Substitutions in a nanobody against a fungal DUF952 protein

The target is a DUF952-domain-containing protein from the Dothideomycetes fungi, and the sequence here may be just one domain of it.

Target sequence: MPPTPPPTHLYKILPTAPPSPLPPTLPLSDLDKSDGFIHLSTASQVPGTAARFFADSAELWLLKIRLDAVHGGVDGGEVKWEAVEIEGEVVEFPHLFGGEGLGVGNVEEVVRVERGMGWGGLRVE

The binder is a 125-residue nanobody that starts as: QVQLQESGGGLVQPGGSLRLSCAASGFTISDYNISWVRQAPGEGREWVSYIKKKGGIKYYADSVKGRFTIARDNVKNTLYLLMDSLKSDDTAVYYCARNDGGPPRSIVNSENAVWGQGTQVTVSS

This is the structural model for those sequences.
Amino acid sequence: MPPTPPPTHLYKILPTAPPSPLPPTLPLSDLDKSDGFIHLSTASQVPGTAARFFADSAELWLLKIRLDAVHGGVDGGEVKWEAVEIEGEVVEFPHLFGGEGLGVGNVEEVVRVERGMGWGGLRVE
Amino acid sequence: QVQLQESGGGLVQPGGSLRLSCAASGFTISDYNISWVRQAPGEGREWVSYIKKKGGIKYYADSVKGRFTIARDNVKNTLYLLMDSLKSDDTAVYYCARNDGGPPRSIVNSENAVWGQGTQVTVSS
């Protein structure tokens, strides 16, 4: 079930800097390829996701993406809000299916962030 | 020989509960993504849930979220599906399937996945 209201932006977390300038289509991560969708996060989900899945990274790059640039666009992309159970808790995560992926045409901003004292304190707007 | 064997199906009233088991032999269940798939009479196969090898992260179809729980017992080499609040629409043959390395939801069309023989669940008033 999508959040109400849906967020205007979603984030892709990268453990390494993306190419600069961004290509039309960024390569899929191994995780995204294996799962068959692009893993995205809301702003409020980024700190927890970074702490859980990128704990060993001292820095990360966030791709800031407008929801309406990837959902229902001319390339056929669709964001689905899927229930994921992690350590006994169920959370709804946005997953991008289909379309042409992420790249220069739909990434609004690339933000480098540092772990500092821990990912849990990260602020994402 | 690589095999999966489902059990635990049966006849249950609406609102009831069942636990399905999927015993694996010939391979270690935690080395693979494993799915539950169901097929109602006259219908195509419907993906229900899967558990990832890495981290044991669990995914659920919208039709069963909040009612079904997937679990894995690595000591017994067995996958479970705990089904609560059963509805007549849950009537189906339930299969477990070892994913073939592709996206887990594509399992319903996979020629290379390992399938069990199925266990019948019937929910009738």

The site has two main parts. One is a helix and loop spanning target L31 to H39, including the acidic D35. The other is a set of strands carrying target K80 to I86, E92, H95 and F97, where acidic and hydrophobic side chains sit together. Numbering is sequential along each chain and follows no antibody scheme. Nothing here has been tested at the bench, so structures and binding outcomes alike are computed.

1. The first design makes I57P in CDR2, where the isoleucine rests against target F53 and I86. Relative to the starting nanobody, the substitution is predicted to weaken the association with the target. The variant cannot be placed reliably, so there are no new contacts to read. Proline is shorter than isoleucine and restricts the backbone, and either property could be costly in this version of the binder. I57 stays.

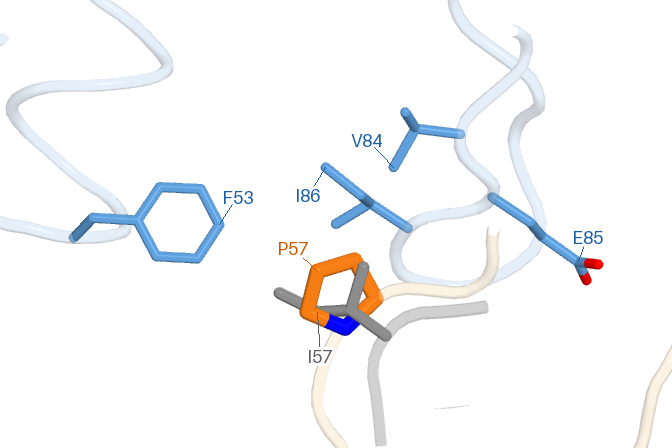
Binder I57P beside target F53, V84, E85 and I86, with the old side chain in gray, the new one in orange and target residues in blue. Dashes in these pictures mark polar contacts in a single prediction; the text counts only contacts that most of the models share.

2. R105F replaces a CDR3 arginine that forms a salt bridge with target E82 and lies against target F97. Predicted affinity after the substitution stands far below that of the starting design, and no trustworthy binding arrangement emerges. Phenylalanine might seem a reasonable partner for another aromatic ring, but it cannot pair with a carboxylate. Losing the salt bridge is a likely cause, and R105 is kept.

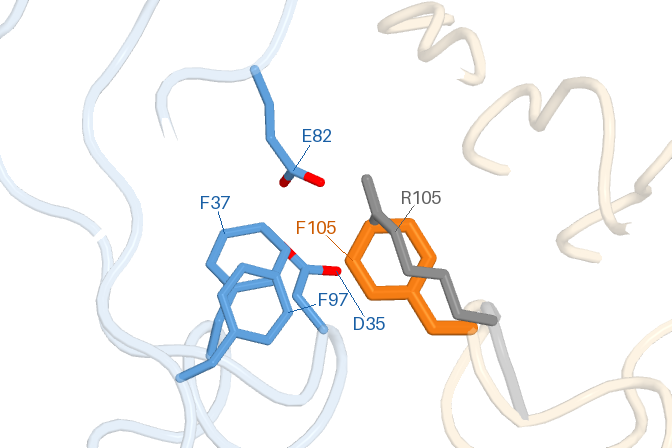
Binder R105F, laid onto the earlier design's pose, with target D35, F37, E82 and F97.

3. K52H changes the CDR2 lysine that makes a salt bridge with target D35. With this substitution, modelled binding weakens sharply, and the nanobody's position on the target becomes uncertain. Histidine is shorter than lysine and mostly uncharged at neutral pH, so it probably offers the aspartate neither the reach nor the charge. The starting sequence remains the best design so far.

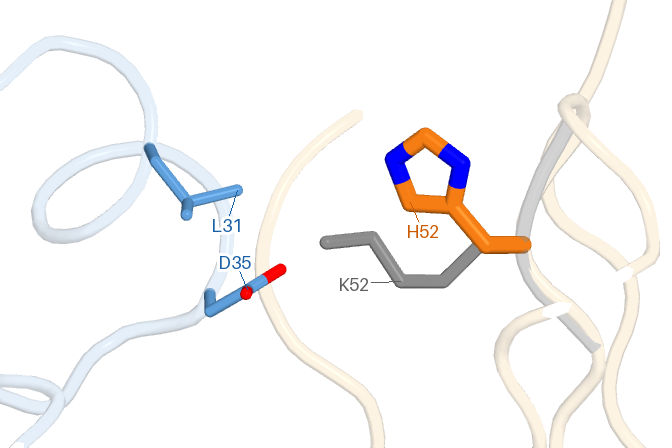
Binder K52H, laid onto the earlier design's pose, with target L31 and D35.

4. N99L swaps a polar side chain for a hydrophobic one of similar size near the start of CDR3, where the asparagine has no consistent contact with the target. The variant probably binds better, going by the prediction. Leucine makes no consistent contact either, so the interface does not explain the gain. An effect on how the loop sits against the rest of the nanobody is possible, but that is a guess. N99L is carried forward.

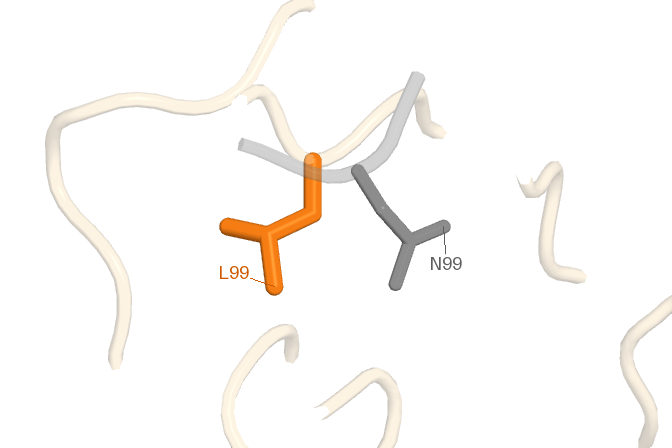
Binder N99L, with no target residue close enough to be drawn.

5. I57P is now made on the N99L background, where the isoleucine still touches target F53 and I86. This variant's affinity is estimated to be much lower than that of the best design so far. There is no dependable structure of the complex to inspect, though a plausible reading is that some hydrophobic contact is given up with nothing here to compensate. The design with N99L alone is retained.

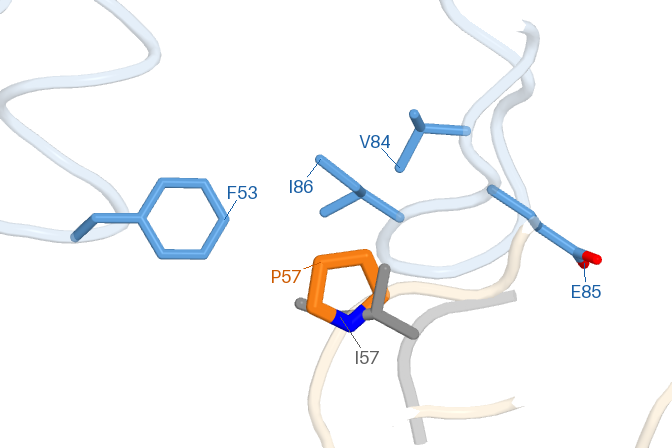
Binder I57P with target F53, V84, E85 and I86.

6. P104V replaces a CDR3 proline that sits against target D35. Relative to the best design so far, it strengthens the computed association. V104 makes a backbone-to-backbone hydrogen bond with target S34, and contacts appear elsewhere too: binder Y50 hydrogen bonds to target D35, the backbone of binder R105 bonds to that of D35, and binder Y59 meets target H39. Valine has the backbone NH that proline lacks and allows more backbone conformations, which may let the loop settle against the end of the target helix. P104V is kept alongside N99L.

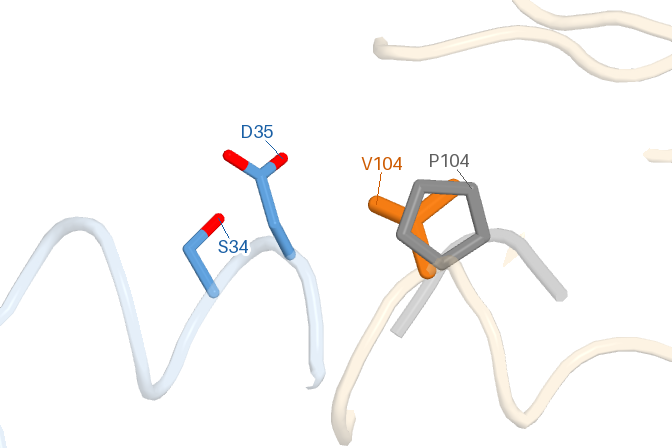
Binder P104V with target S34 and D35.

7. P103Q changes the neighboring CDR3 proline, which in the current design rests on target G36. Affinity after this substitution is predicted to stand well below that of the best design so far, and the variant has no clearly defined place on the target. Glycine has no side chain, so a compact proline ring can lie close to its backbone. A long, flexible glutamine probably loses both that fit and some control over loop shape. P103 stays.

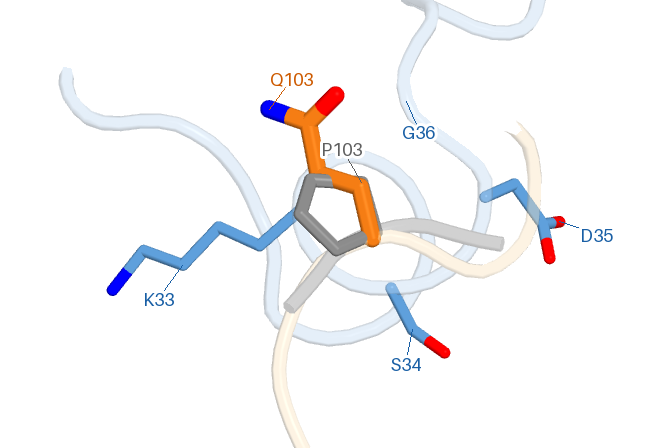
Binder P103Q with target K33, S34, D35 and G36.

8. P103N puts a shorter amide in place of the same proline facing target G36. With asparagine, predicted binding weakens greatly, again without a reliable structure. Since both amides fare badly, the length of glutamine is unlikely to be the whole problem. The shared loss of a rigid, nonpolar ring fits both results better, and the proline is retained.

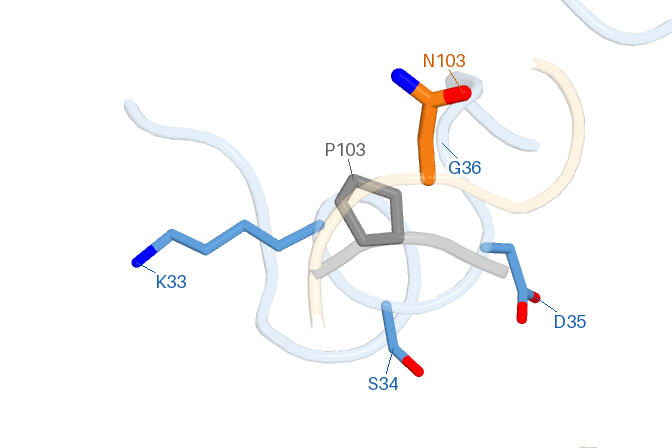
Binder P103N with target K33, S34, D35 and G36.

9. Y50R replaces the CDR2 tyrosine that now hydrogen bonds to target D35. The variant is expected to bind far worse, and its contacts cannot be assigned with confidence. Arginine near an aspartate looks attractive on paper, but binder K52 and R105 already sit by D35. Another positive charge may crowd them, and a flexible arginine may not reproduce the placement of the tyrosine hydroxyl. Y50 is kept.

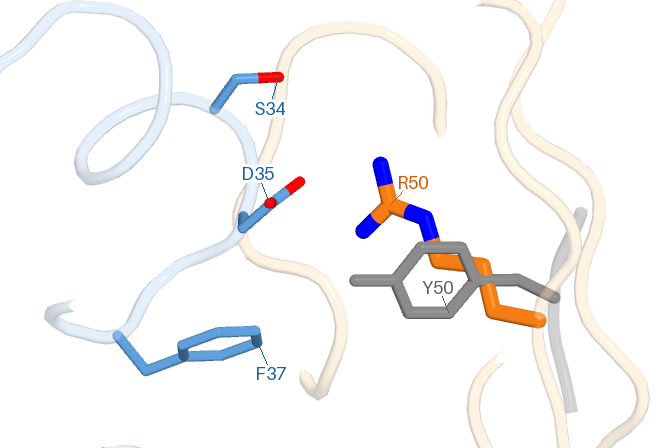
Binder Y50R with target S34, D35 and F37.

10. Y59Q changes a CDR2 tyrosine nestled among target F37, H39, V84 and H95. The variant's affinity is estimated to be far lower than that of the best design so far, with no convincing arrangement of the two proteins. A broad ring suits this patch of aromatic and aliphatic side chains, and the smaller, more polar glutamine probably cannot cover it. Y59 remains.

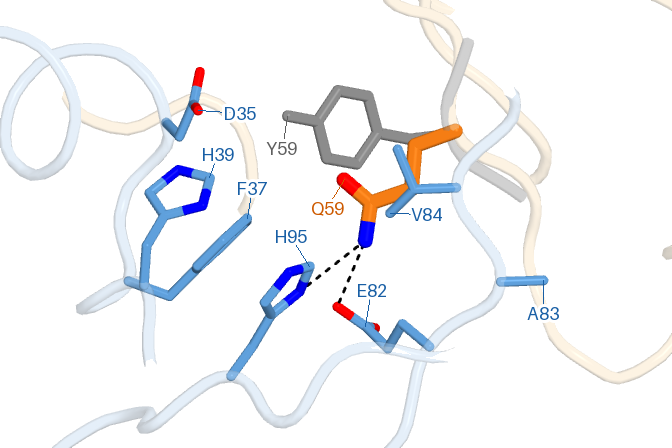
Binder Y59Q with target D35, F37, H39, E82, A83, V84 and H95.

11. I57P is made on the design carrying N99L and P104V, with the isoleucine again touching target F53 and I86. Relative to that design, the substitution is predicted to strengthen the association. P57 keeps the contact with I86 and gives up F53, while binder K52 gains a hydrogen bond to target S34 and closer contact with target D35. The only difference from design 5 is P104V, so the effect of this CDR2 proline depends on a residue in CDR3. Perhaps once CDR3 is anchored at S34 and D35, a stiffer CDR2 helps present K52 to the same spot, outweighing the lost contact. I57P is carried forward.

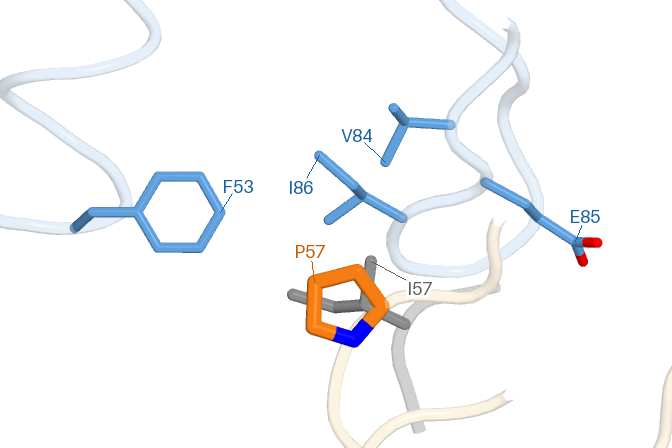
Binder I57P shown with target F53, V84, E85 and I86.

12. G102S adds a small side chain to a CDR3 glycine that only grazes target S34. Computed affinity after the substitution stands far below that of the best design so far, and the binding mode is unresolved. So faint a contact does not account for so large a loss. Glycine can adopt backbone angles that are unfavorable for other residues, and the loop may need those just before P103. G102 stays.

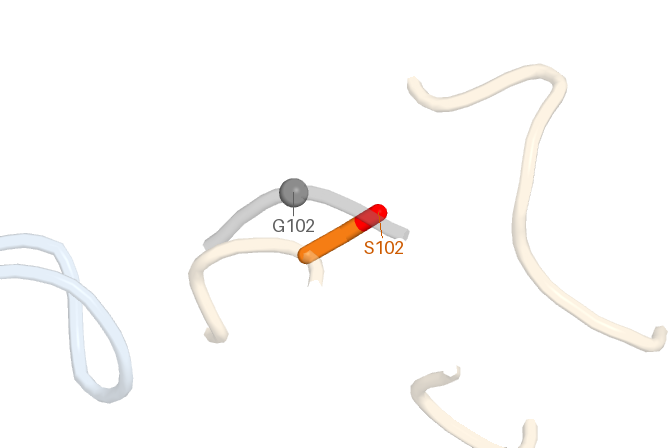
Binder G102S, with no target residue near enough to be drawn.

13. R105M replaces the CDR3 arginine, which by now lies against target D35, F37 and F97, shares a backbone hydrogen bond with D35 and forms a salt bridge with target E82. It also sits near the similarly charged target K80. With methionine, modelled binding weakens markedly, and the complex is too uncertain to give new contacts. Methionine keeps a long nonpolar chain and should remove any repulsion from K80, but like phenylalanine it cannot pair with E82. Together, the two results suggest that the charged group is worth more than that repulsion costs. R105 is retained.

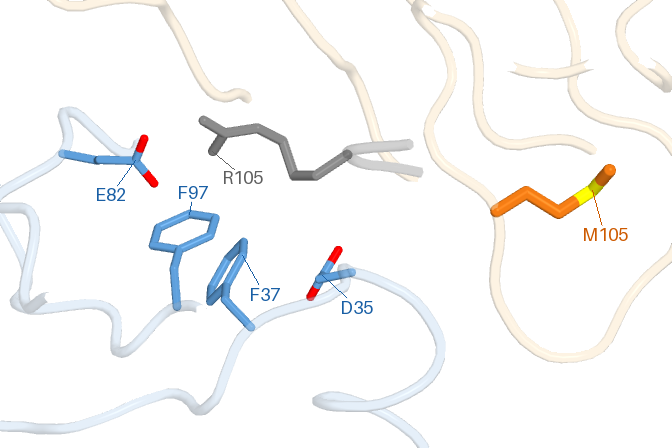
Binder R105M, laid onto the earlier design's pose, with target D35, F37, E82 and F97.

14. K52R exchanges one positive side chain for another in CDR2. The lysine hydrogen bonds to target S34 and lies along target D35, with which it forms a salt bridge. By prediction, the variant probably binds worse. Arginine keeps the salt bridge and reaches target L31, but loses the S34 bond and the close fit against D35. Charge seems to be only part of the requirement, with lysine's smaller tip suiting the space better. K52 is kept.

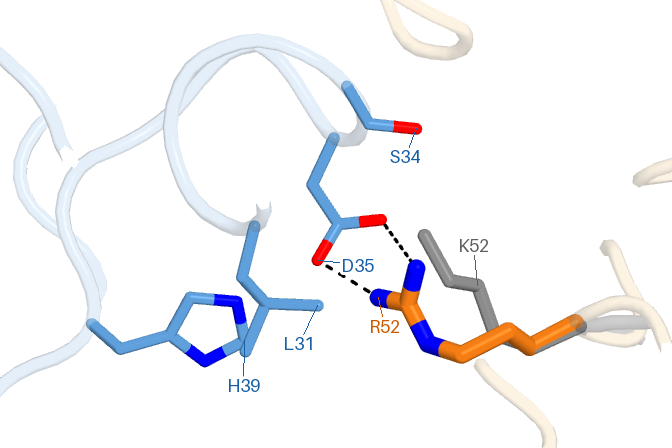
Binder K52R with target L31, S34, D35 and H39.

15. K52H replaces that same lysine, engaged with target S34 and D35, this time with I57P, N99L and P104V present. The variant's affinity is estimated to be much lower than that of the best design so far. Histidine only brushes target L31 and D35, and the salt bridge and hydrogen bond are gone. Further away, binder Y60 loses its backbone hydrogen bond with target A83, binder K65 loses contact with A83, and binder R105 loses its backbone bond with D35. The drop is larger than with arginine, which suggests that a positive charge here helps seat the wider interface. The substitution is discarded.

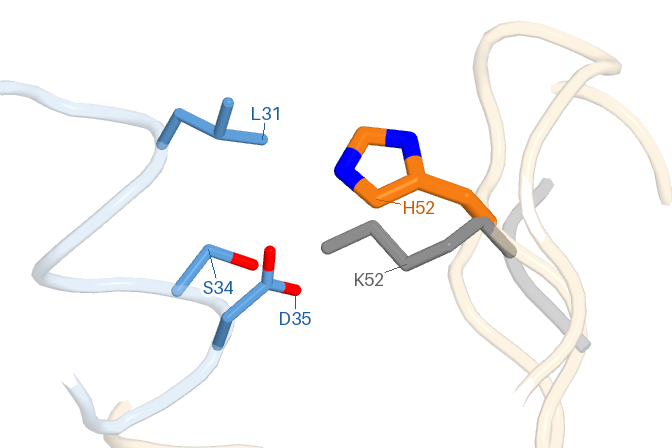
Binder K52H with target L31, S34 and D35.

The best design overall is design 11, which carries I57P, N99L and P104V. It is predicted to bind far better than the starting nanobody, and its interface is modelled with confidence.

Final sequence: QVQLQESGGGLVQPGGSLRLSCAASGFTISDYNISWVRQAPGEGREWVSYIKKKGGPKYYADSVKGRFTIARDNVKNTLYLLMDSLKSDDTAVYYCARLDGGPVRSIVNSENAVWGQGTQVTVSS

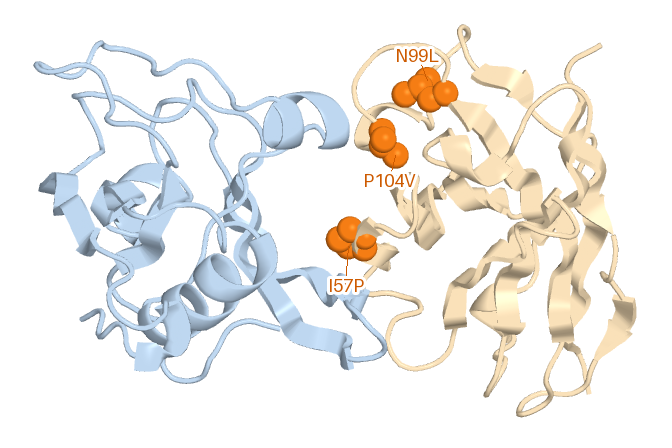
The whole final complex, with the target in pale blue, the binder in pale orange and the side chains changed by I57P, N99L and P104V as orange spheres.

For this target, the predictions favor a binder that surrounds target S34 and D35 with well-placed polar partners: tyrosine at binder position 50, lysine at 52, and backbone hydrogen bonds from 104 and 105. They also favor arginine at 105 to pair with target E82, and an aromatic ring at 59 to cover target F37, H39, V84 and H95. Binder K58, Y60 and K65 hold the strands through backbone hydrogen bonds and salt bridges involving target A83, E85 and E92, although no substitution tests their importance.

For loop shape, the predictions favor glycine at binder 102, proline at 103 and valine at 104, along with leucine at 99 for reasons the contacts do not reveal. Proline at 57 is favored only in the design that already has V104. The changes to avoid are removing the positive charge at 52 or 105, putting arginine at 50 or 52, trading the ring at 59 or 103 for an amide, and giving 102 even a side chain as small as serine's.